Q: The target is a lipocalin-like domain-containing protein from Bacillaceae, possibly just one domain of it, and the binder is a 63-residue minibinder.

Target sequence: MNQKTEKIISGFCGFWELISEKCSYSIGEPPKAGTYQLKIDKGKVQFHVSWVDKDSKKFQVEFSGIPNGIKYPYEDNPHVDTVKYEITSAGDFMSIAYKGNLIINEASRVLSEDGNFLYVTQKVLGPDGELHANSSVYKRQVML

Starting design: MKYFKFIILLSVRDNDDGTITYKFKVGNMIIWITIDADDPEDEEELVEEVEEVLDELPYFGVF

Structure prediction before any mutation:
Amino acid sequence: MNQKTEKIISGFCGFWELISEKCSYSIGEPPKAGTYQLKIDKGKVQFHVSWVDKDSKKFQVEFSGIPNGIKYPYEDNPHVDTVKYEITSAGDFMSIAYKGNLIINEASRVLSEDGNFLYVTQKVLGPDGELHANSSVYKRQVML
Amino acid sequence: MKYFKFIILLSVRDNDDGTITYKFKVGNMIIWITIDADDPEDEEELVEEVEEVLDELPYFGVF
Repeated sequence: MNQKTEKIISGFCGFWELISEKCSYSIGEPPKAGTYQLKIDKGKVQFHVSWVDKDSKKFQVEFSGIPNGIKYPYEDNPHVDTVKYEITSAGDFMSIAYKGNLIINEASRVLSEDGNFLYVTQKVLGPDGELHANSSVYKRQVML
Repeated sequence: MKYFKFIILLSVRDNDDGTITYKFKVGNMIIWITIDADDPEDEEELVEEVEEVLDELPYFGVF
């Protein structure tokens, strides 16, 4: 990871708590609660995401991305061949998942001007051939 | 224990609060699912829970 990319990504790093009432979903329902954590580790961005669904079931997921703007194979997923993680010219943190040349999924991560709110928009390819968007708002928190 | 080519059960933890946490490897991801221990779960139900997580991941900024 180059120094410019690392500096920009460091602004996304930390611990974020979901503001459920500010979410806007076109598909499904926002979770009742959730967290979003990013850190840089060994040239990768490590994600730890948790949520509590409307039925109070609890989930956690860990994954990572190499934020160099270059597609790379995504192993052992029947729906995704390659992924790309990148910082846009606007300083937003994007991820894109592909099946062949088709975009299946993309996520954008945008910081508020003061760096204390994280706006995540996830677009998923629907059966109608269009990308459908779910938007979430997180507030930066201090981990004790 | 494997359910599908891409889903591998890594561990099962009894949390001592009436819940059980199942940890899976799914390709390059690690997924934890915590369920009330009083709810019945068989292999098909566990796979369905993982598949539900995978379907919901695109909606939470995962990828």

How does this design sit on the target?

A: Every structure and binding outcome here is computed rather than measured. The binder's fourth strand pairs with a target strand, making backbone hydrogen bonds to target Lys58, Gln60 and Glu62. From the binder's helix, Glu49 forms a salt bridge with target Lys57, and Val53 rests on target Trp51 and Phe59. The binder's tail, residues 57 to 63, loops across a largely aromatic and aliphatic surface.

Q: What does Tyr59→Lys do in that tail?

A: The tyrosine touches target Ile27 and Val124, and its backbone bonds to target Tyr25. Predicted binding is essentially unchanged, so the starting design remains the running best. Lysine keeps the bond and the Ile27 contact, suggesting that the aromatic ring adds little.

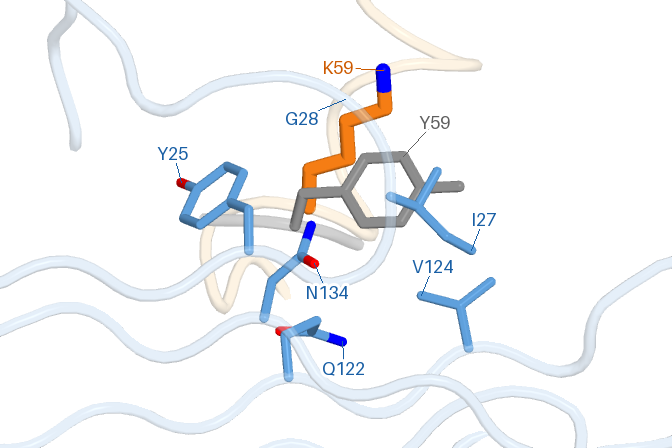
Tyr59→Lys near target Tyr25, Ile27 and Val124, with the old side chain gray, the new one orange and target residues blue. These views use one predicted model apiece and draw its polar contacts as dashes; the discussion ignores those that don't recur across predictions.

Q: What about Met29→Ile + Pro58→Gly + Phe60→Ala + Gly61→Asn?

A: Met29, on the pairing strand, meets target Val61. In the tail, Pro58 contacts target Gln122 and Val124, Phe60 lies against target Tyr25, Pro31 and Trp51, and Gly61 hydrogen-bonds to target Tyr36 and Gln122. The mutant ranks better and becomes the running best. Ile29 now meets target Tyr74, Gly58 has no lasting partner, Ala60 bonds through its backbone to target Gln122, and Asn61 touches target Trp51. Smaller residues at 58 and 60 may let the tail resettle, but no single mutation can take the credit.

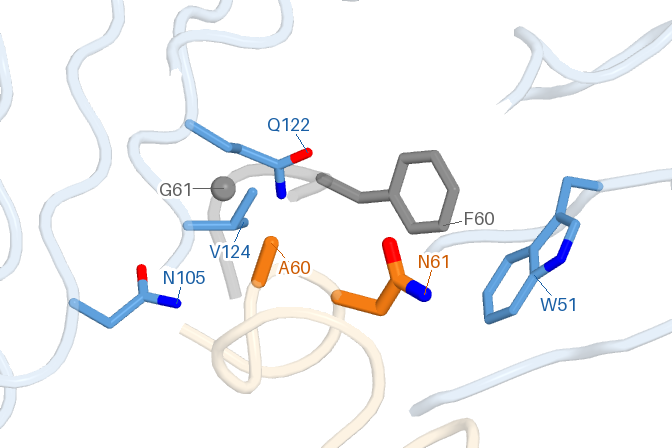
Gly61→Asn and Phe60→Ala near target Trp51 and Gln122, with the old binder laid onto the new pose.

Q: And Asn28→Lys, in the loop before the pairing strand?

A: Asn28 only grazes target Glu62, Phe63 and Glu75. The mutation is predicted to be tolerated, but is not kept. Lysine stays just as peripheral, apparently forming no salt bridge with the nearby glutamates.

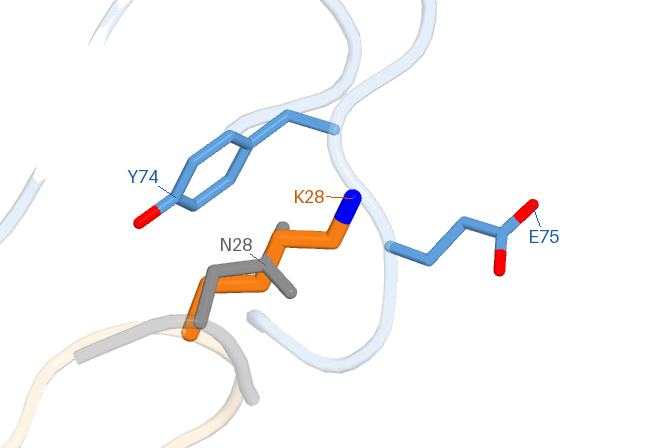
Asn28→Lys beside target Tyr74 and Glu75.

Q: How does Phe6→Trp + Thr34→Ile + Asp55→Asn + Phe63→Met fare?

A: Loop residue Phe6 touches target Asp76 and Pro78, Thr34 pairs with target Lys58, and helix residue Asp55 bonds to target His79. Binder Phe63 sits among target Tyr74, Val80, Val83, Ala97 and Asn105. The mutant ranks about the same, leaving the running best in place. In a shifted pose, Trp6 meets target Pro78 and His79, Ile34 keeps the pairing, Asn55 loses its bond, and Met63 moves to target Val49 and Trp51. Gains and losses may cancel.

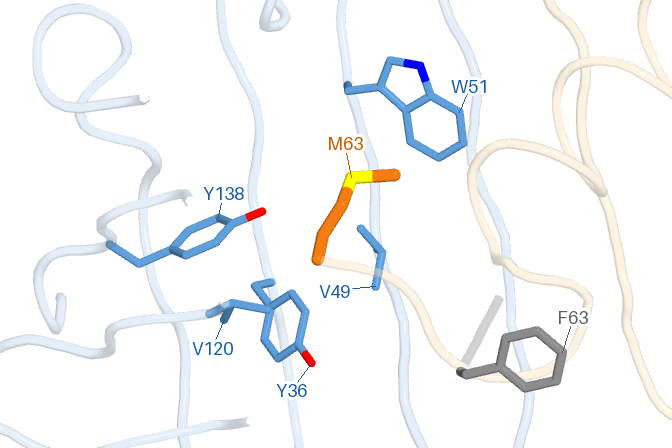
Phe63→Met near target Val49 and Trp51, with the old binder superimposed on the new pose.

Q: What happens with Val53→Ala?

A: This helix valine spans target Trp51 and Phe59. The modelled interaction gets weaker, so valine stays. Alanine reaches only the tryptophan, and binder Ala60 loses its bond to target Gln122. A lone methyl group is probably too small to cover both rings.

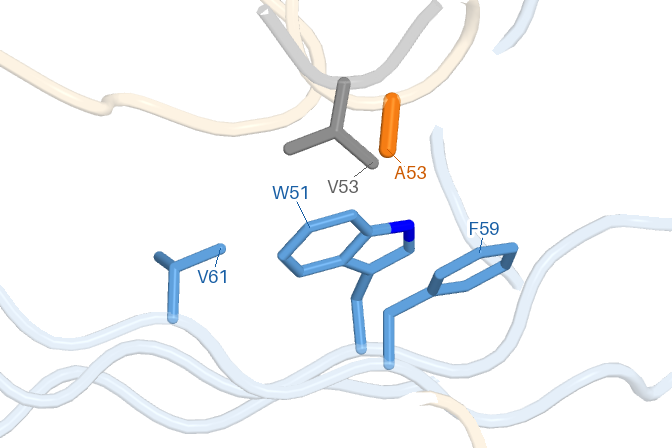
Val53→Ala beside target Trp51, Phe59 and Val61.

Q: And Tyr59→Pro?

A: In the running best, Tyr59 leans on target His79. The mutation is expected to enhance affinity and is carried forward. Proline nestles against target Pro31 and Trp51, while binder Ile33 and Ile35 gain contact with target Lys57. Proline stacks well on aromatic rings and restricts the backbone, so it may hold the tail in a suitable bend.

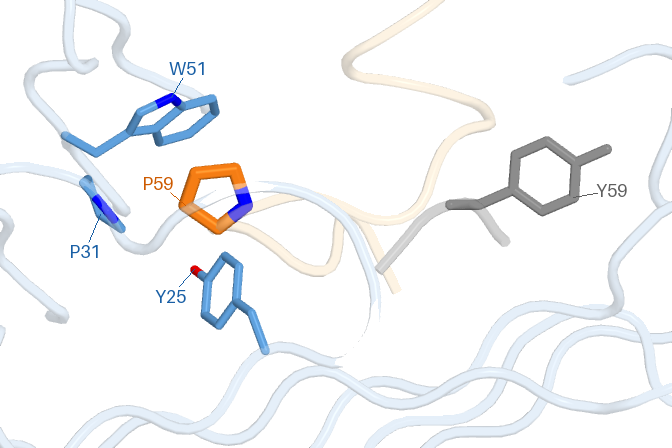
Tyr59→Pro near target Tyr25, Pro31 and Trp51, with the old binder laid onto the new pose.

Q: What comes of Tyr3→Phe + Thr34→Ile + Asn61→Leu + Phe63→Met?

A: Tyr3, on the first strand, touches target Pro78 and His79, and Thr34 pairs with target Lys58. Asn61 contacts target Ala107 and Gln122, while binder Phe63 fills its pocket and bonds through its backbone to target Ser95 and Arg109. Predicted binding is greatly reduced, and the set is dropped. The binder shifts: Phe3 retains target His79, Ile34 stays paired, Leu61 meets target Phe63, and Met63 leaves the pocket for a backbone bond to target Tyr36. The mutations at 34 and 63 also appear in the earlier neutral set, so the cost may depend on their context.

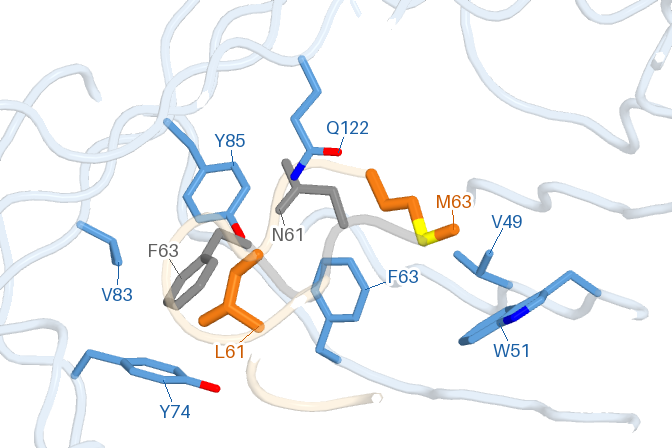
Phe63→Met and Asn61→Leu near target Phe63, Tyr74 and Gln122, with the old binder overlaid on the new pose.

Q: What about Ile35→Val?

A: Ile35, on the pairing strand, touches target Lys57. The ranking hardly moves, and isoleucine stays. Valine makes the same contact, so the extra carbon seems dispensable.

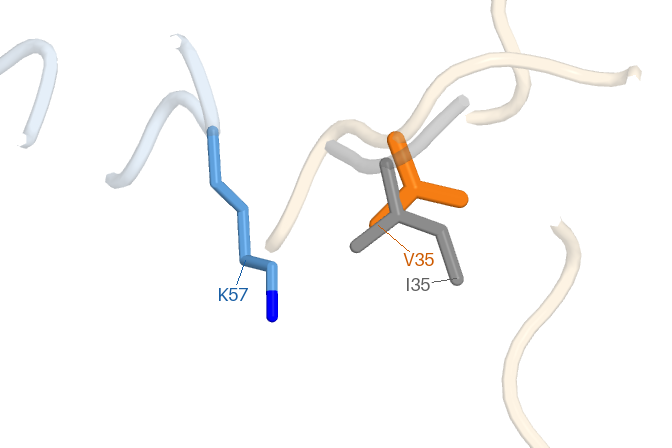
Ile35→Val beside target Lys57.

Q: What does Lys5→Gly do?

A: Lys5 lies in a loop with no persistent target contact. Predicted binding is improved, making this the running best. Glycine has no steady partner either, and the contacts do not explain the gain.

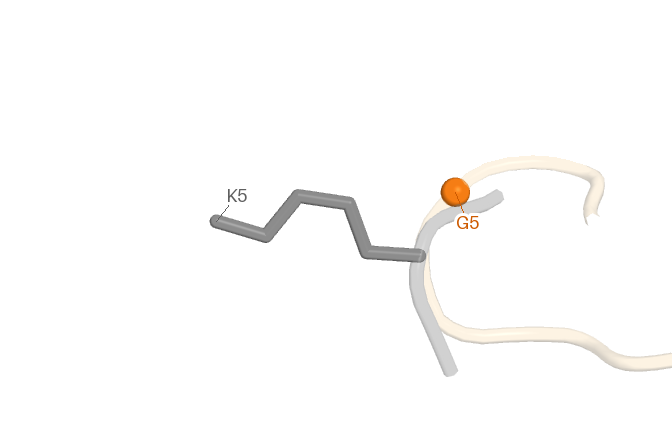
Lys5→Gly, with no target residue close enough to be drawn.

Q: And Pro59→Ile?

A: Pro59 rests on target Pro31 and Trp51. This mutant ranks worse and is set aside. Isoleucine keeps only the tryptophan contact, and binder Asp55 loses its bond to target His79. Proline's ring shape probably matters more here than hydrophobicity alone.

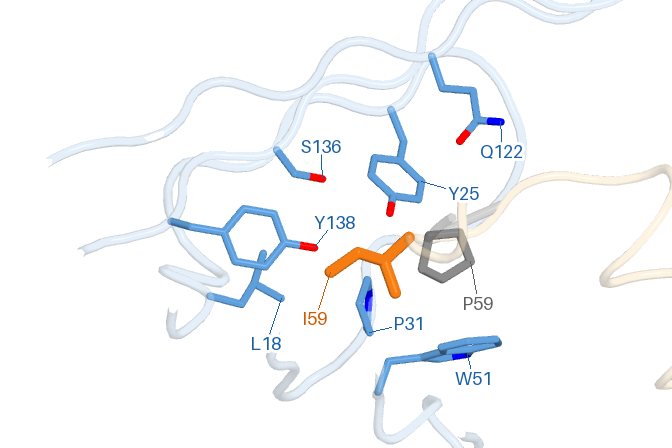
Pro59→Ile near target Tyr25, Pro31 and Trp51.

Q: How does Ile33→Val + Leu54→Arg + Leu57→Gln + Ala60→Val compare?

A: Ile33 lies on target Lys57 and Phe59, while helix residue Leu54 scarcely reaches the target. Leu57 fits among target Gln122, Val124, His132, Ala133 and Asn134, and Ala60 meets target Val49 and Trp51. The combination is predicted to be severely damaging and is discarded. The pose moves, Val33 and Arg54 make little or no contact, Gln57 retains only target Val124, and Val60 touches target Pro31 and Trp51. Lost hydrophobic packing is a plausible cause, though the blame cannot be divided.

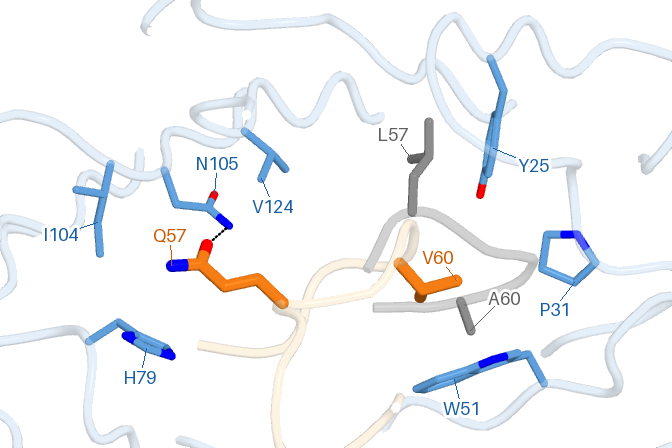
Leu57→Gln and Ala60→Val near target Pro31, Trp51 and Val124, with the old binder laid onto the new pose.

Q: What about Ala60→Val alone?

A: Besides touching target Val49 and Trp51, Ala60 makes a backbone bond to target Gln122. The mutation is expected to reduce affinity, so alanine stays. Valine preserves those contacts, but binder Phe63 loses touch with target Val83. The branched side chain may nudge the tail out of place.

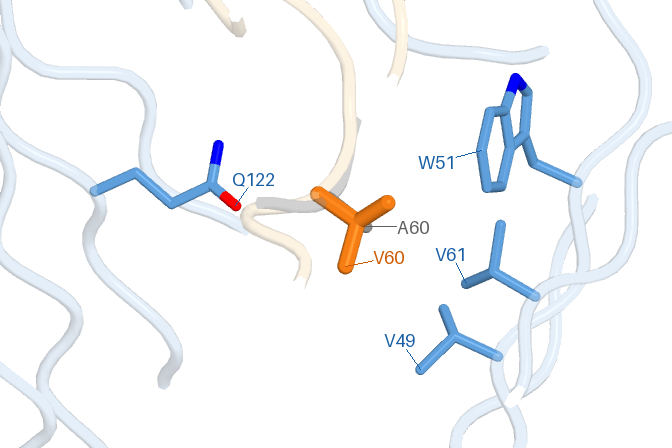
Ala60→Val beside target Val49, Trp51 and Gln122.

Q: What happens with Ile31→Trp?

A: Ile31 sits on the pairing strand against target Val61. The modelled interaction gets much weaker, and the mutant is dropped. Tryptophan adds contact with target Trp51, but the pose shifts, separating binder Trp32 from target His48, and binder Ile33 and Glu41 from target Lys57. The ring is probably too bulky for this space.

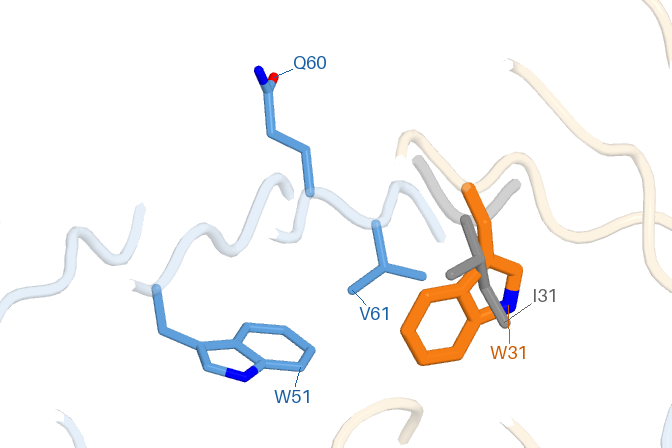
Ile31→Trp near target Trp51, Gln60 and Val61.

Q: And Gly27→Glu + Ile29→Arg + Glu41→Asp + Leu54→Arg?

A: Gly27 and Leu54 only brush the target, Ile29 rests against target Asp76, and loop residue Glu41 forms a salt bridge with target Lys57. The mutant ranks far worse and is not kept. Glu27 contacts target Tyr74, Asp76 and Asn77, while Arg29 touches target Phe63 and bonds to target Tyr74. Asp41 keeps the bridge, and Arg54 stays marginal. Partly burying new charges may cost more than the added contacts return, but no mutation is isolated.

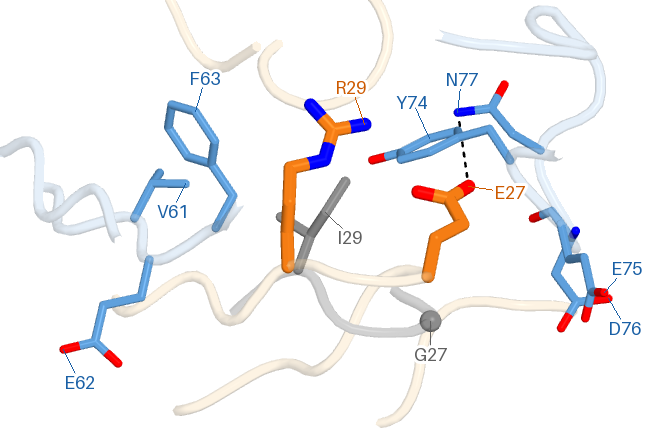
Ile29→Arg and Gly27→Glu near target Phe63, Tyr74, Asp76 and Asn77.

Q: What does Ile33→Lys do?

A: Ile33 lies against target Lys57 and Phe59. Predicted binding is sharply reduced, so isoleucine remains. The new lysine still touches the ring, but puts a positive charge beside target Lys57, which loses its contacts with binder Ile35 and Glu41. Charge repulsion is the likely reason.

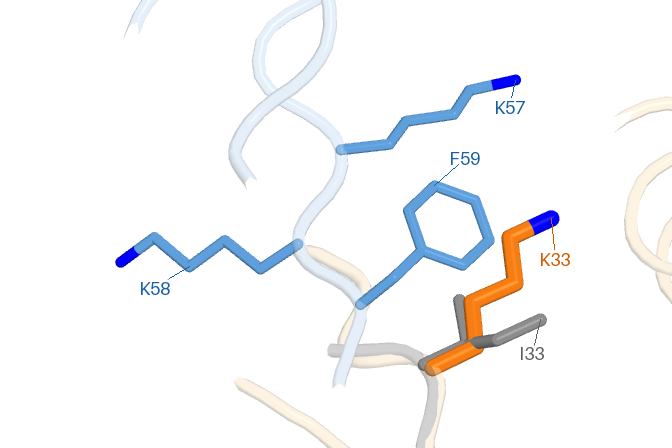
Ile33→Lys beside target Lys57, Lys58 and Phe59.

Q: How about Ile30→Phe?

A: Ile30 pairs backbone to backbone with target Glu62. The swap is predicted to be tolerated, without displacing the running best. Phenylalanine makes the same bond, suggesting that this position works mainly through its backbone.

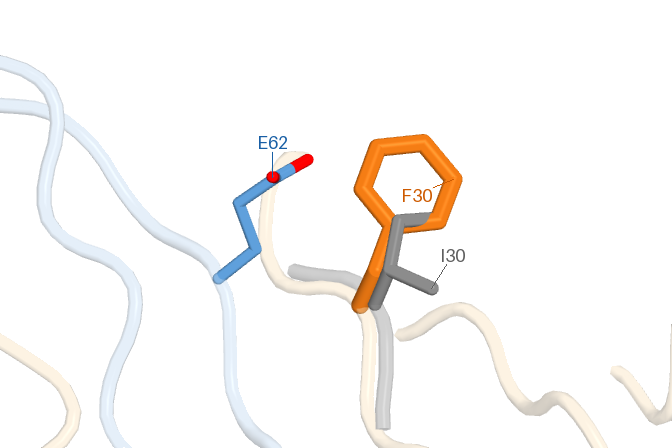
Ile30→Phe beside target Glu62.

Q: What comes of Phe6→His + Ile30→Phe + Gly58→Ala + Asn61→Pro?

A: Phe6 touches target Pro78, Ile30 pairs with target Glu62, Gly58 bonds to target Asn134, and Asn61 lies on target Gln122. The set ranks worse and is left behind. His6 and Phe30 keep their contacts, but Ala58 and Pro61 largely disengage in a shifted pose, and binder Leu57 loses target Val124 and His132. Both tail mutations restrict the backbone, which may contribute, though neither is isolated.

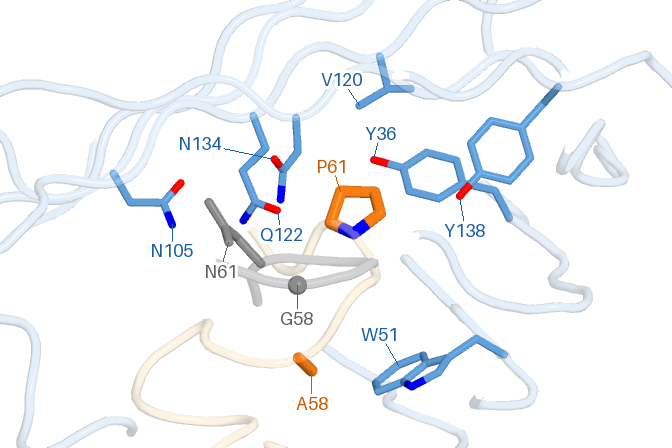
Asn61→Pro and Gly58→Ala near target Tyr36, Gln122 and Asn134.

Q: And Asn61→Leu by itself?

A: Asn61 rests against target Gln122. The mutation is predicted to be damaging, so asparagine stays. Leucine moves to target Ala107, while binder Leu57 loses target His132, Ala133 and Asn134. A hydrophobic residue here may pull the tail away from better packing elsewhere.

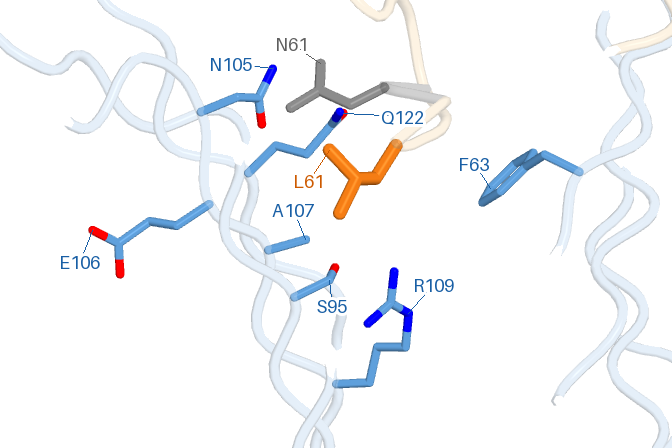
Asn61→Leu near target Ala107 and Gln122.

Q: What about Gly27→Ala?

A: This loop glycine skims target Asp76. Predicted binding is about the same, and the running best stands. Alanine makes fuller contact with that aspartate, but a methyl group against a charged residue probably offers little.

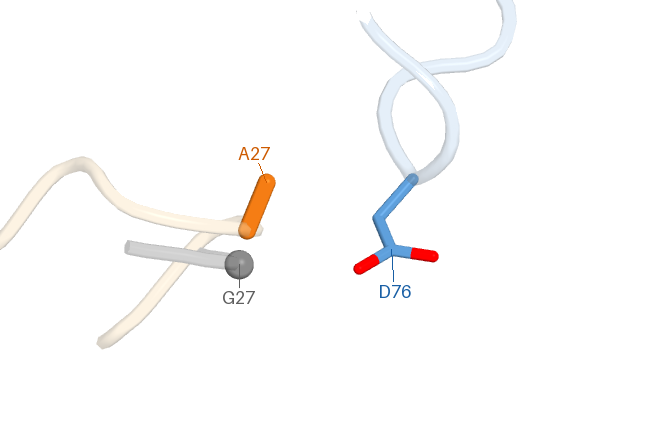
Gly27→Ala beside target Asp76.

Q: Which design is best overall?

A: The one carrying Lys5→Gly + Met29→Ile + Pro58→Gly + Tyr59→Pro + Phe60→Ala + Gly61→Asn. It ranks far better than the start, and its interface is predicted with confidence.

Final design: MKYFGFIILLSVRDNDDGTITYKFKVGNIIIWITIDADDPEDEEELVEEVEEVLDELGPANVF

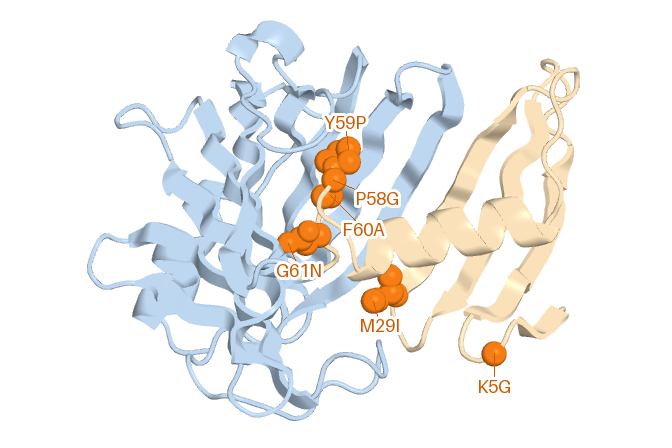
The whole final complex, with the target pale blue, the binder pale orange and side chains that differ from the start as orange spheres.

Q: What does this target want from a binder?

A: The predictions favor a strand that pairs with the target through binder positions 30, 32 and 34, with medium-sized hydrophobic residues at 31 and 33 against target Val61 and Phe59. Acidic residues at binder 41 and 49 meet target Lys57, and valine at 53 covers target Trp51 and Phe59 better than alanine does.

In the binder's tail, they favor proline at 59 and a small alanine at 60, both against target Trp51, and asparagine over leucine at 61. The best design also has Leu57 beside target Val124, a flexible Gly58, and Phe63 in the pocket by target Tyr74, although no single mutation tests these. Glycine at binder 5 helps for reasons that remain unclear, while binder positions 27, 28, 30 and 35 each tolerate a substitution without gain.

The predictions argue against a bulky ring at binder 31, a positive charge next to target Lys57 and, more tentatively, several new charges at once around the target's Tyr74 loop. A new contact appears to be worth little when it unseats the strand or the tail.